The starting design is a nanobody set against a bacterial polymerase nucleotidyl transferase domain-containing protein.

Target sequence: MAAKDPEDPVLERFRGAARKLYGERVARLVLFGSRARGDARPDSDYDIAVFLHGDIPDRIEEIYRLADISSAILEETGEFVHAMPYRAEAYDERTPLMHEIRREGLTL

Starting nanobody: QLQLVESGGGLVQAGGSLRLSCTASGSAALMGWFRQGPGKEREFVAVIIIRRGKTYYVDSVKGRFTISRDNAKNTLYLQMNSLKSEDTAVYYCAAWPLGPNLTIYWGKGTRVTVSS

Structure prediction before any mutation:
């Protein structure tokens, strides 16, 4: 469990839905961006990177699966989770995004 | 880079109707409408999952607003019926692209004013 607010109902719902969808494939769920840094405005989105074990042969399909989760949370809470899927190995890549996630991200 | 062009805002009397339009320059997984009323935070109104056609609405607009799209024109619509003064806001189109792009794209907004 990450040290960030464990009672945030948006994060708890996303974690539950993502683990229900992917099961053992979930390598990491990482909150990043302004909500992870603690400088979010009340209307800021939740940025979550979903790292999955194994191959992602159809990344677009996984984007739609995550969009289903995000849309349900949006309807229920009014908060938007912008979730994107990555191969688990991407976490260690030397890209600006992955540097941000490793440096500032909060594992859920 | 995805561009969103909104139109259809205006002044309308309570009980009236308006139709908002948003034309996108590219592909998105999810498109939707958000609004920001005077002195309020931006709030969710409606979204559609493009490939699936599935729609979601905030409770306060259910039964009154309908989100739809025209795939040939790559245009998103919001049909707003039975308008109330509380619907007064700047309405923003939003799009979540299909690629590795992490940016949510926003239109400039179109103002809707509902007079009593």

Numbering is sequential along each chain, with no antibody scheme. The nanobody lies along a target helix: its A29, I49 and L98 gather around target Y64, R51 and R52 form salt bridges nearby, and F34, F44 and V47 cover target L74. Binder L30, W96, L102 and I104 reach the neighbouring strand, around target F80 and H82. All structures and effects described here come from a structural model and are plausible but untested predictions.

## Step 1: I50L

With I50L, predicted binding stays level. Isoleucine only grazes target Y64 and leucine finds no lasting partner, so this side chain seems to contribute little. The working design keeps I50.

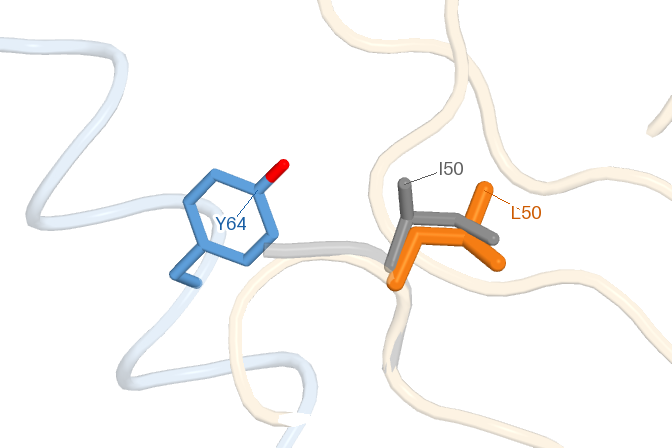
I50L beside target Y64, with the old side chain gray, the new one orange and target residues blue. Dashes in these pictures mark polar contacts in a single prediction; a bond that most other predictions lack is treated as absent in the text.

## Step 2: L30I

As for L30I, the nanobody is expected to bind about as well as before. Both isomers rest against target F80, and isoleucine's added contact with A67 brings no evident benefit. L30 stays.

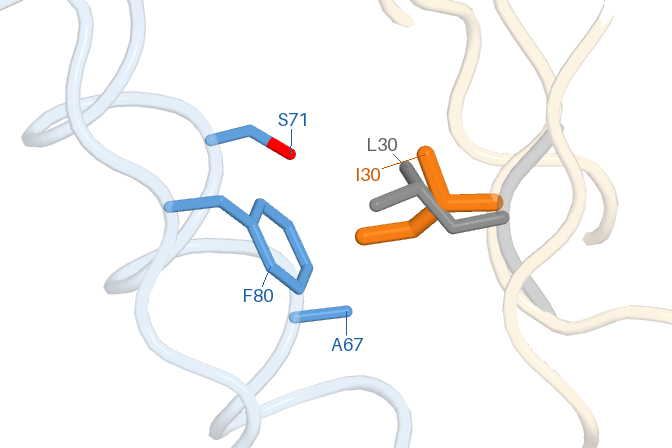
L30I with target A67, S71 and F80.

## Step 3: R51E/Y56D

R51E/Y56D is a far weaker binder in the model and is set aside. R51 pairs with target E61, and Y56 lies against target S71 and E75. The variant cannot be placed reliably, but acids facing two glutamates would plausibly be repelled.

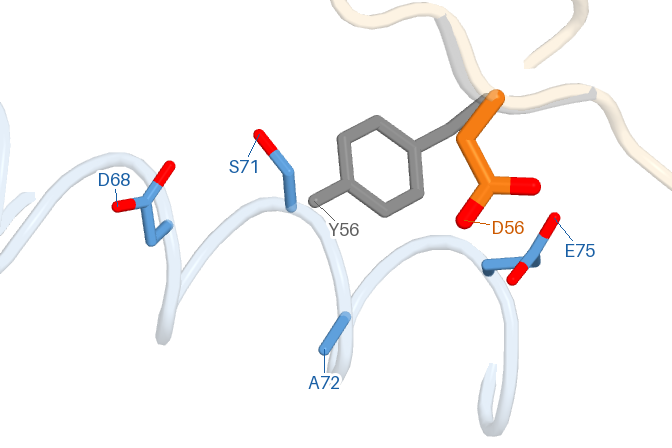
Y56D, overlaid on the earlier pose, with target D68, S71, A72 and E75.

## Step 4: A29V

For A29V, predicted affinity is higher. Alanine touches only target Y64, whereas valine also reaches I63, and binder L30 picks up target A67. The extra methyl groups probably fill a hydrophobic gap against the helix. This becomes the working design.

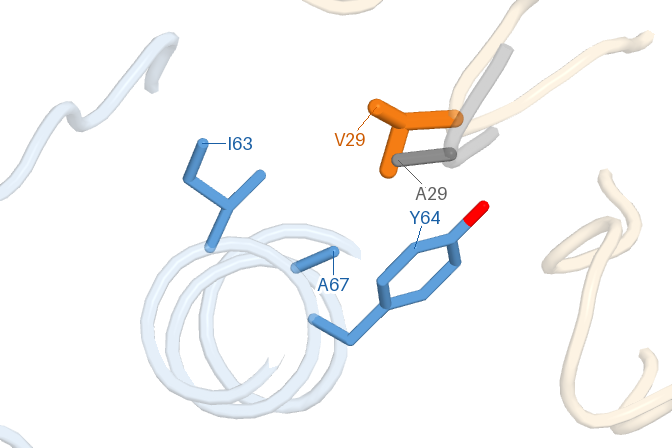
A29V with target I63, Y64 and A67.

## Step 5: V29A/R51W

Given V29A/R51W, computed binding drops sharply, and no dependable pose emerges. The pair removes the useful valine beside target I63 and puts a bulky, neutral indole where arginine meets target Y64. Both may hurt, and neither is kept.

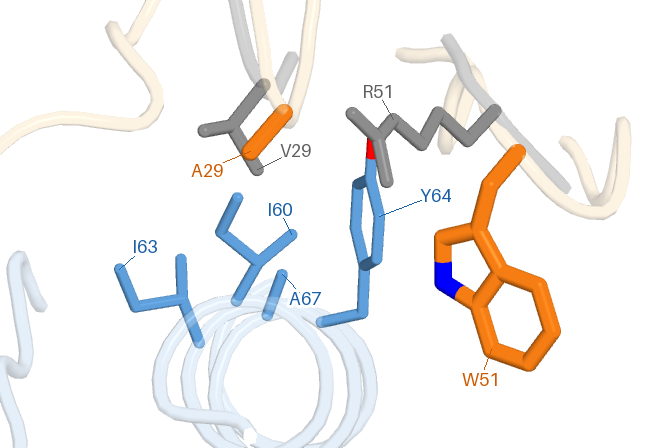
V29A/R51W with target I60, I63, Y64 and A67.

## Step 6: V29F/L30H

With V29F/L30H, the nanobody is predicted to bind far worse, so V29 and L30 remain. Its placement is uncertain, but phenylalanine may overfill valine's space at target I63 and Y64, while histidine brings polarity to leucine's spot by target A67 and F80.

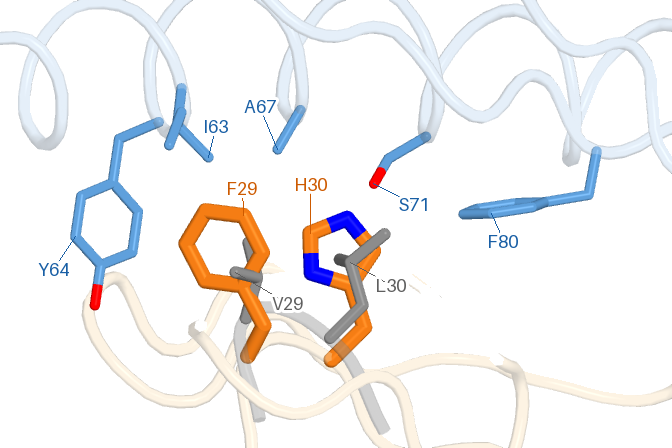
V29F/L30H with target I63, Y64, A67, S71 and F80.

## Step 7: R52K/W96E

R52K/W96E is modelled as a weaker binder and is dropped. Lysine keeps the salt bridge to target D68 but loses the one to E61. Glutamate retains tryptophan's contact with target H82 but not F80, and a charge probably suits that aromatic patch poorly.

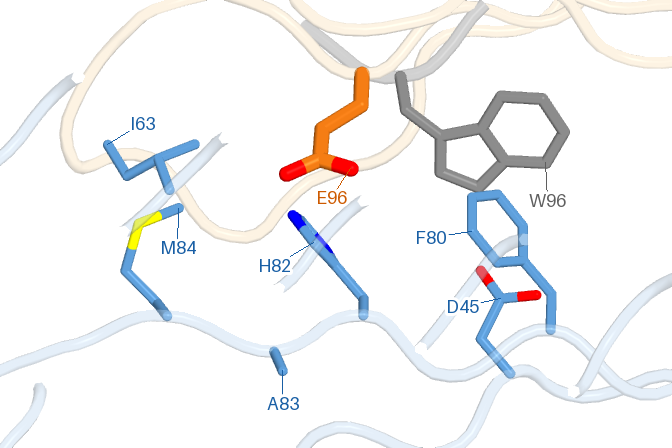
W96E with target D45, I63, F80, H82, A83 and M84.

## Step 8: R52N/W96L

For R52N/W96L, computed affinity is higher. Asparagine gives up the salt bridges to target E61 and D68, and leucine touches target H82 without tryptophan's reach to F80. These losses do not explain the gain, and neither swap can take sole credit. Both enter the working design.

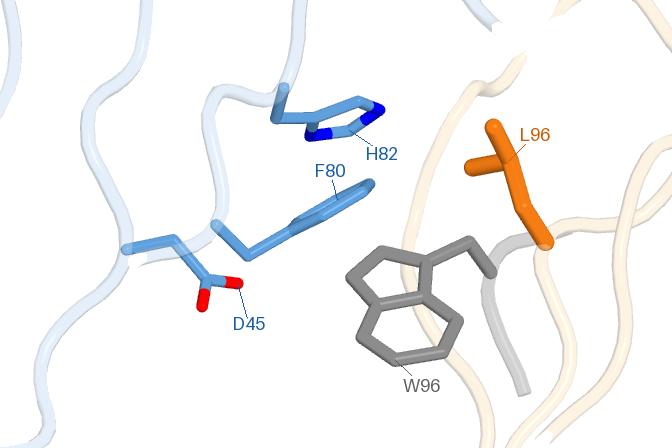
W96L with target D45, F80 and H82.

## Step 9: I104Y

With I104Y, predicted binding drops. Either side chain leans on target F80, so the contacts leave the loss unexplained, though tyrosine's hydroxyl may be awkward to accommodate. I104 stays.

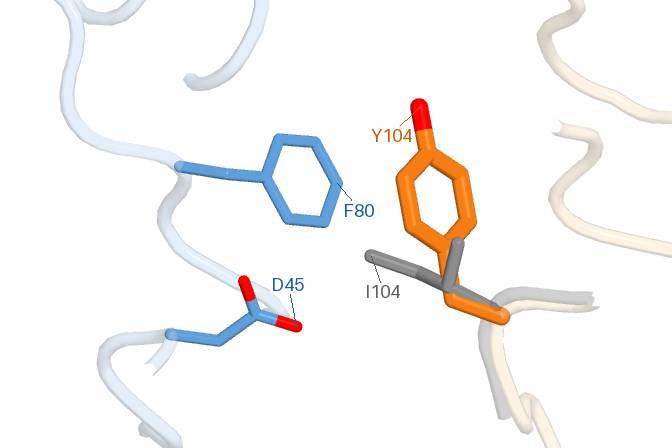
I104Y with target D45 and F80.

## Step 10: L96E

As for L96E, the nanobody ends up binding worse in the model. Glutamate still meets target H82, and contacts even grow elsewhere. The likely cost is stripping water from a carboxylate, which would also fit step 7. L96 is retained.

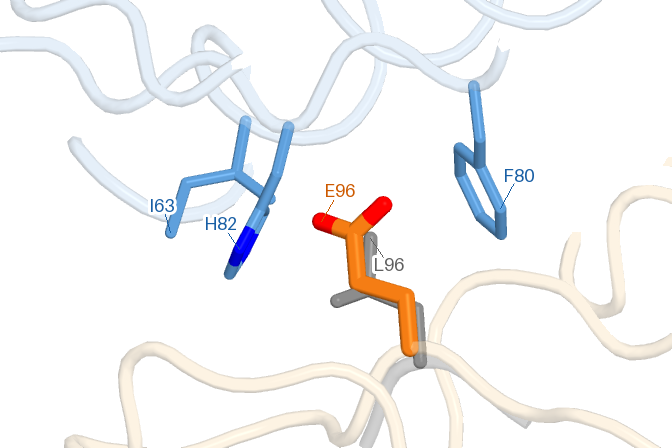
L96E with target I63, F80 and H82.

## Step 11: A28T/R51Y

A28T/R51Y is predicted to be a much weaker binder and is discarded. Position 28 only skims target Y64 either way. Y51 still touches Y64 but forfeits the salt bridge to target E61, and binder I49 slips off Y64. I suspect the missing arginine, though the swaps are not separated.

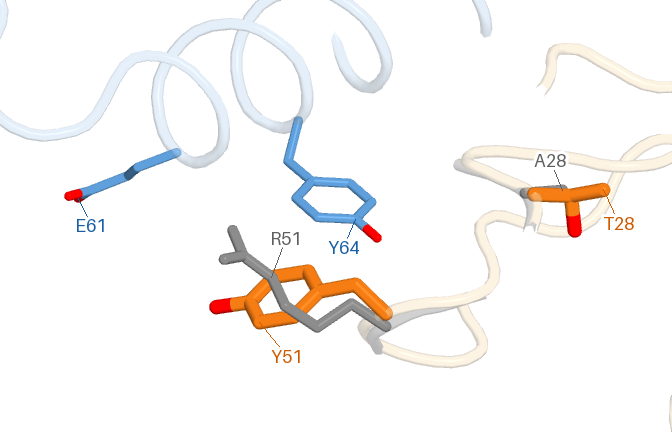
A28T/R51Y with target E61 and Y64.

## Step 12: I49L/Y56N

For I49L/Y56N, expected affinity is lower. Leucine shifts from target Y64 toward A67 and S71. Asparagine hydrogen-bonds to target S71 but leaves A72, and binder Y57 loses its backbone hydrogen bond to target E75. The new contacts apparently fail to compensate, and the working design stands.

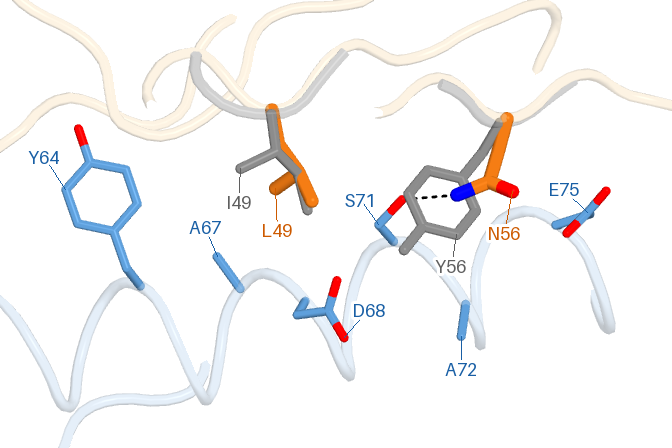
I49L/Y56N with target Y64, A67, D68, S71, A72 and E75.

## Step 13: N52D/G99D

Given N52D/G99D, predicted binding rises. The contacts offer no clear reason: D52 sits near the like charge of target D68, and D99 has no stable partner. The loop carrying D99 may resettle, since binder P100 gains target I63 while L102 loses its backbone hydrogen bond to target H82 and its contact with M84. Both swaps are carried forward.

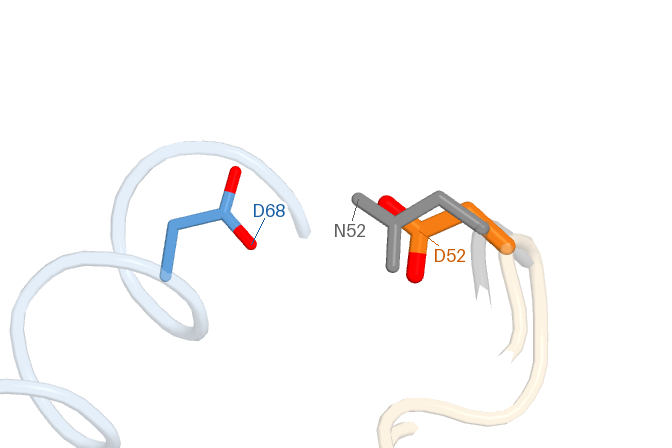
N52D with target D68.

## Step 14: V47F/P100I

With V47F/P100I, the nanobody is computed to bind far worse. F47 still meets target L74, but binder F34 loses it, which suggests crowding. Proline nestles against target R59 and I63, whereas isoleucine merely brushes R59, M84 and Y86. Neither swap is kept.

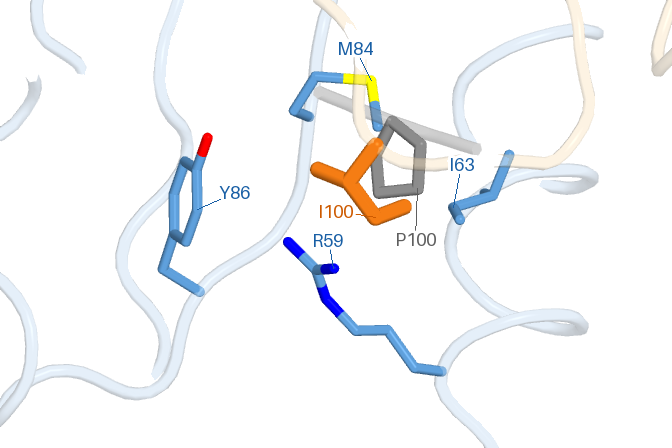
P100I with target R59, I63, M84 and Y86.

## Step 15: I49Y/L96N

I49Y/L96N is a far weaker binder by prediction, with no trustworthy pose, and is rejected. Tyrosine may be too large for isoleucine's place against target Y64 and D68, and asparagine removes a hydrophobic partner for target F80 and H82.

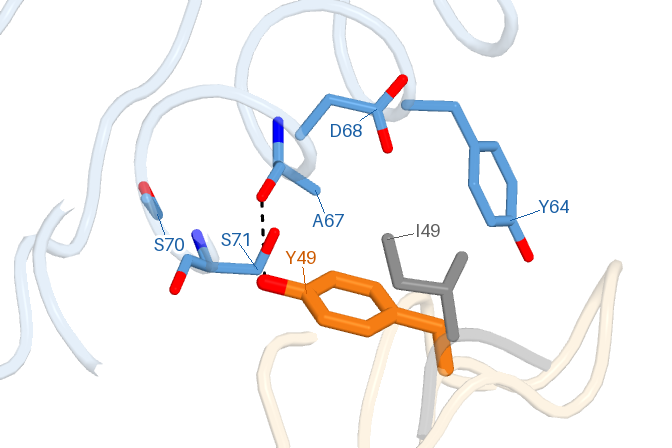
I49Y with target Y64, A67, D68, S70 and S71.

## Step 16: L30N/I104E

For L30N/I104E, modelled affinity is far lower. I104 rests on target F80, which L30 lightly touches. The variant's geometry is unresolved, but flanking that ring with an amide and a carboxylate is probably costly. The working design is unchanged.

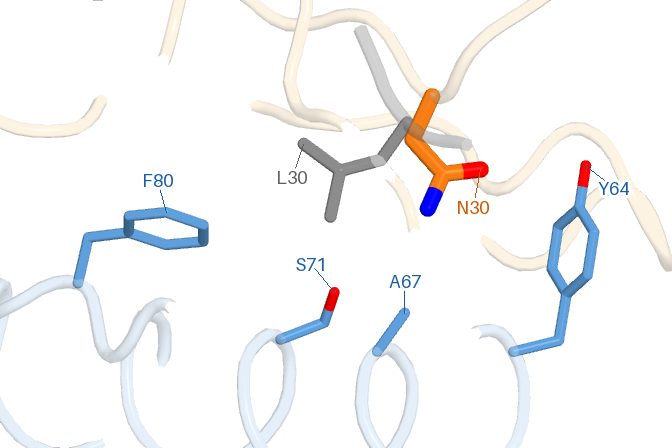
L30N, overlaid on the earlier pose, with target Y64, A67, S71 and F80.

## Step 17: I104F

With I104F, computed binding holds level. Phenylalanine meets target F80 as isoleucine does. A ring therefore seems tolerable, pointing to the hydroxyl in step 9, although the surrounding design has since changed. I104 stays.

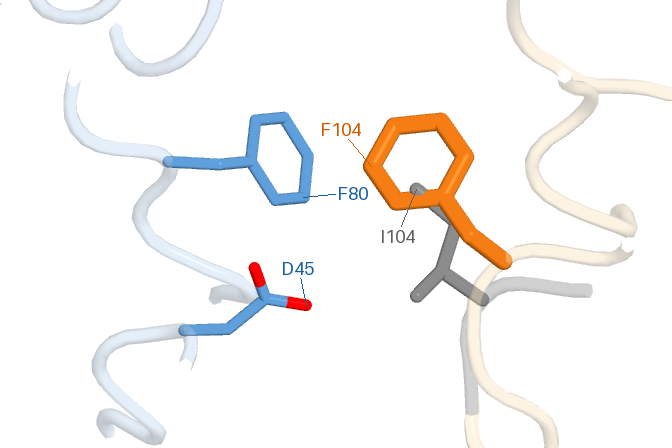
I104F with target D45 and F80.

## Step 18: Y56N/L98F

As for Y56N/L98F, the nanobody is predicted to bind about as well as before, and the pair is not adopted. N56 trades contact with target A72 for hydrogen bonding to S71, while F98 preserves leucine's contacts with target I60 and Y64. This hints that I49L is the costlier swap in step 12.

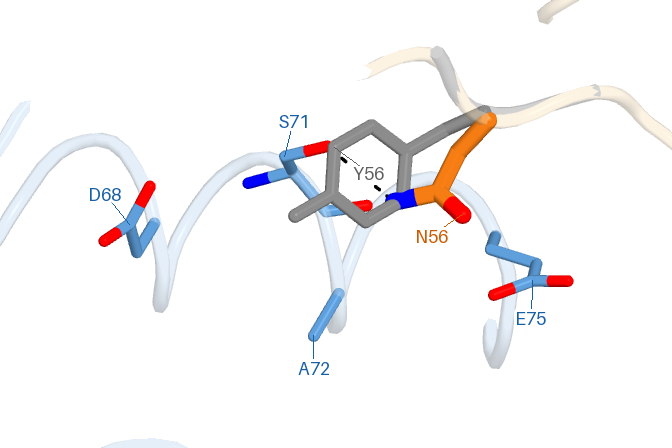
Y56N with target D68, S71, A72 and E75.

## Step 19: I49L/P100A

I49L/P100A is expected to be a weaker binder and is not kept. Leucine again leaves target Y64 for A67, and alanine loses target I63 and scarcely reaches R59. Either could loosen the fit along the helix.

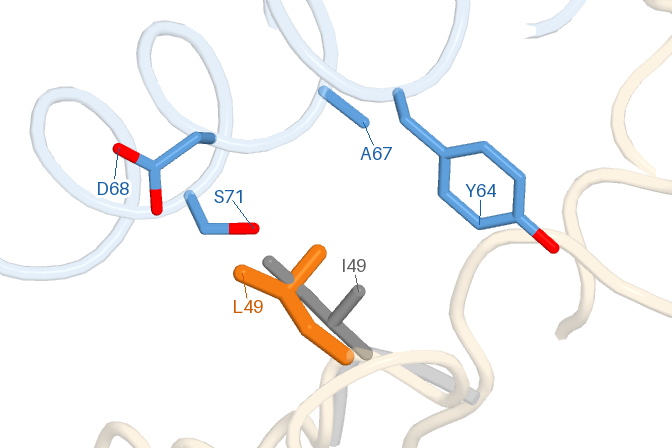
I49L with target Y64, A67, D68 and S71.

## What the target wants

The best design comes from step 13. It carries A29V/R52D/W96L/G99D relative to the start and is predicted to bind far better, with a confidently modelled interface.

Final sequence: QLQLVESGGGLVQAGGSLRLSCTASGSAVLMGWFRQGPGKEREFVAVIIIRDGKTYYVDSVKGRFTISRDNAKNTLYLQMNSLKSEDTAVYYCAALPLDPNLTIYWGKGTRVTVSS

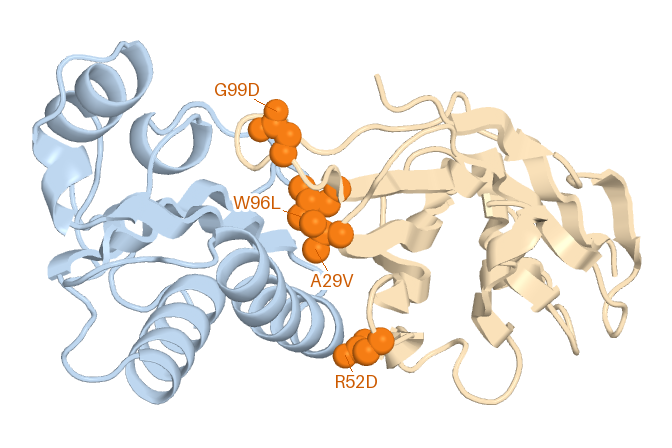
The final complex, with the target pale blue, the binder pale orange and side chains that differ from the start as orange spheres.

The predictions favor closely fitted hydrophobic cover along the target helix. Binder V29, I49, L98 and P100 line the stretch around target I63 and Y64, while F34, F44 and V47 enclose target L74. Valine at 29 is the only gain isolated by a single swap. Against target F80 and H82, the model prefers nonpolar partners: leucine at 96, and isoleucine or phenylalanine at 104.

Among the polar contacts, binder R51 pairs with target E61, and every variant replacing it fares far worse, though always alongside another swap. Binder K62 and the backbone of Y57 engage target E75. Position 52 appears not to need a positive charge, and 56 seems to accept tyrosine or asparagine.

The predictions argue against glutamate at 96 and tyrosine at 104. Less certainly, because the evidence comes from paired swaps, they discourage aromatic bulk at 29, 47 and 49, leucine at 49, polar side chains around target F80, and replacing P100.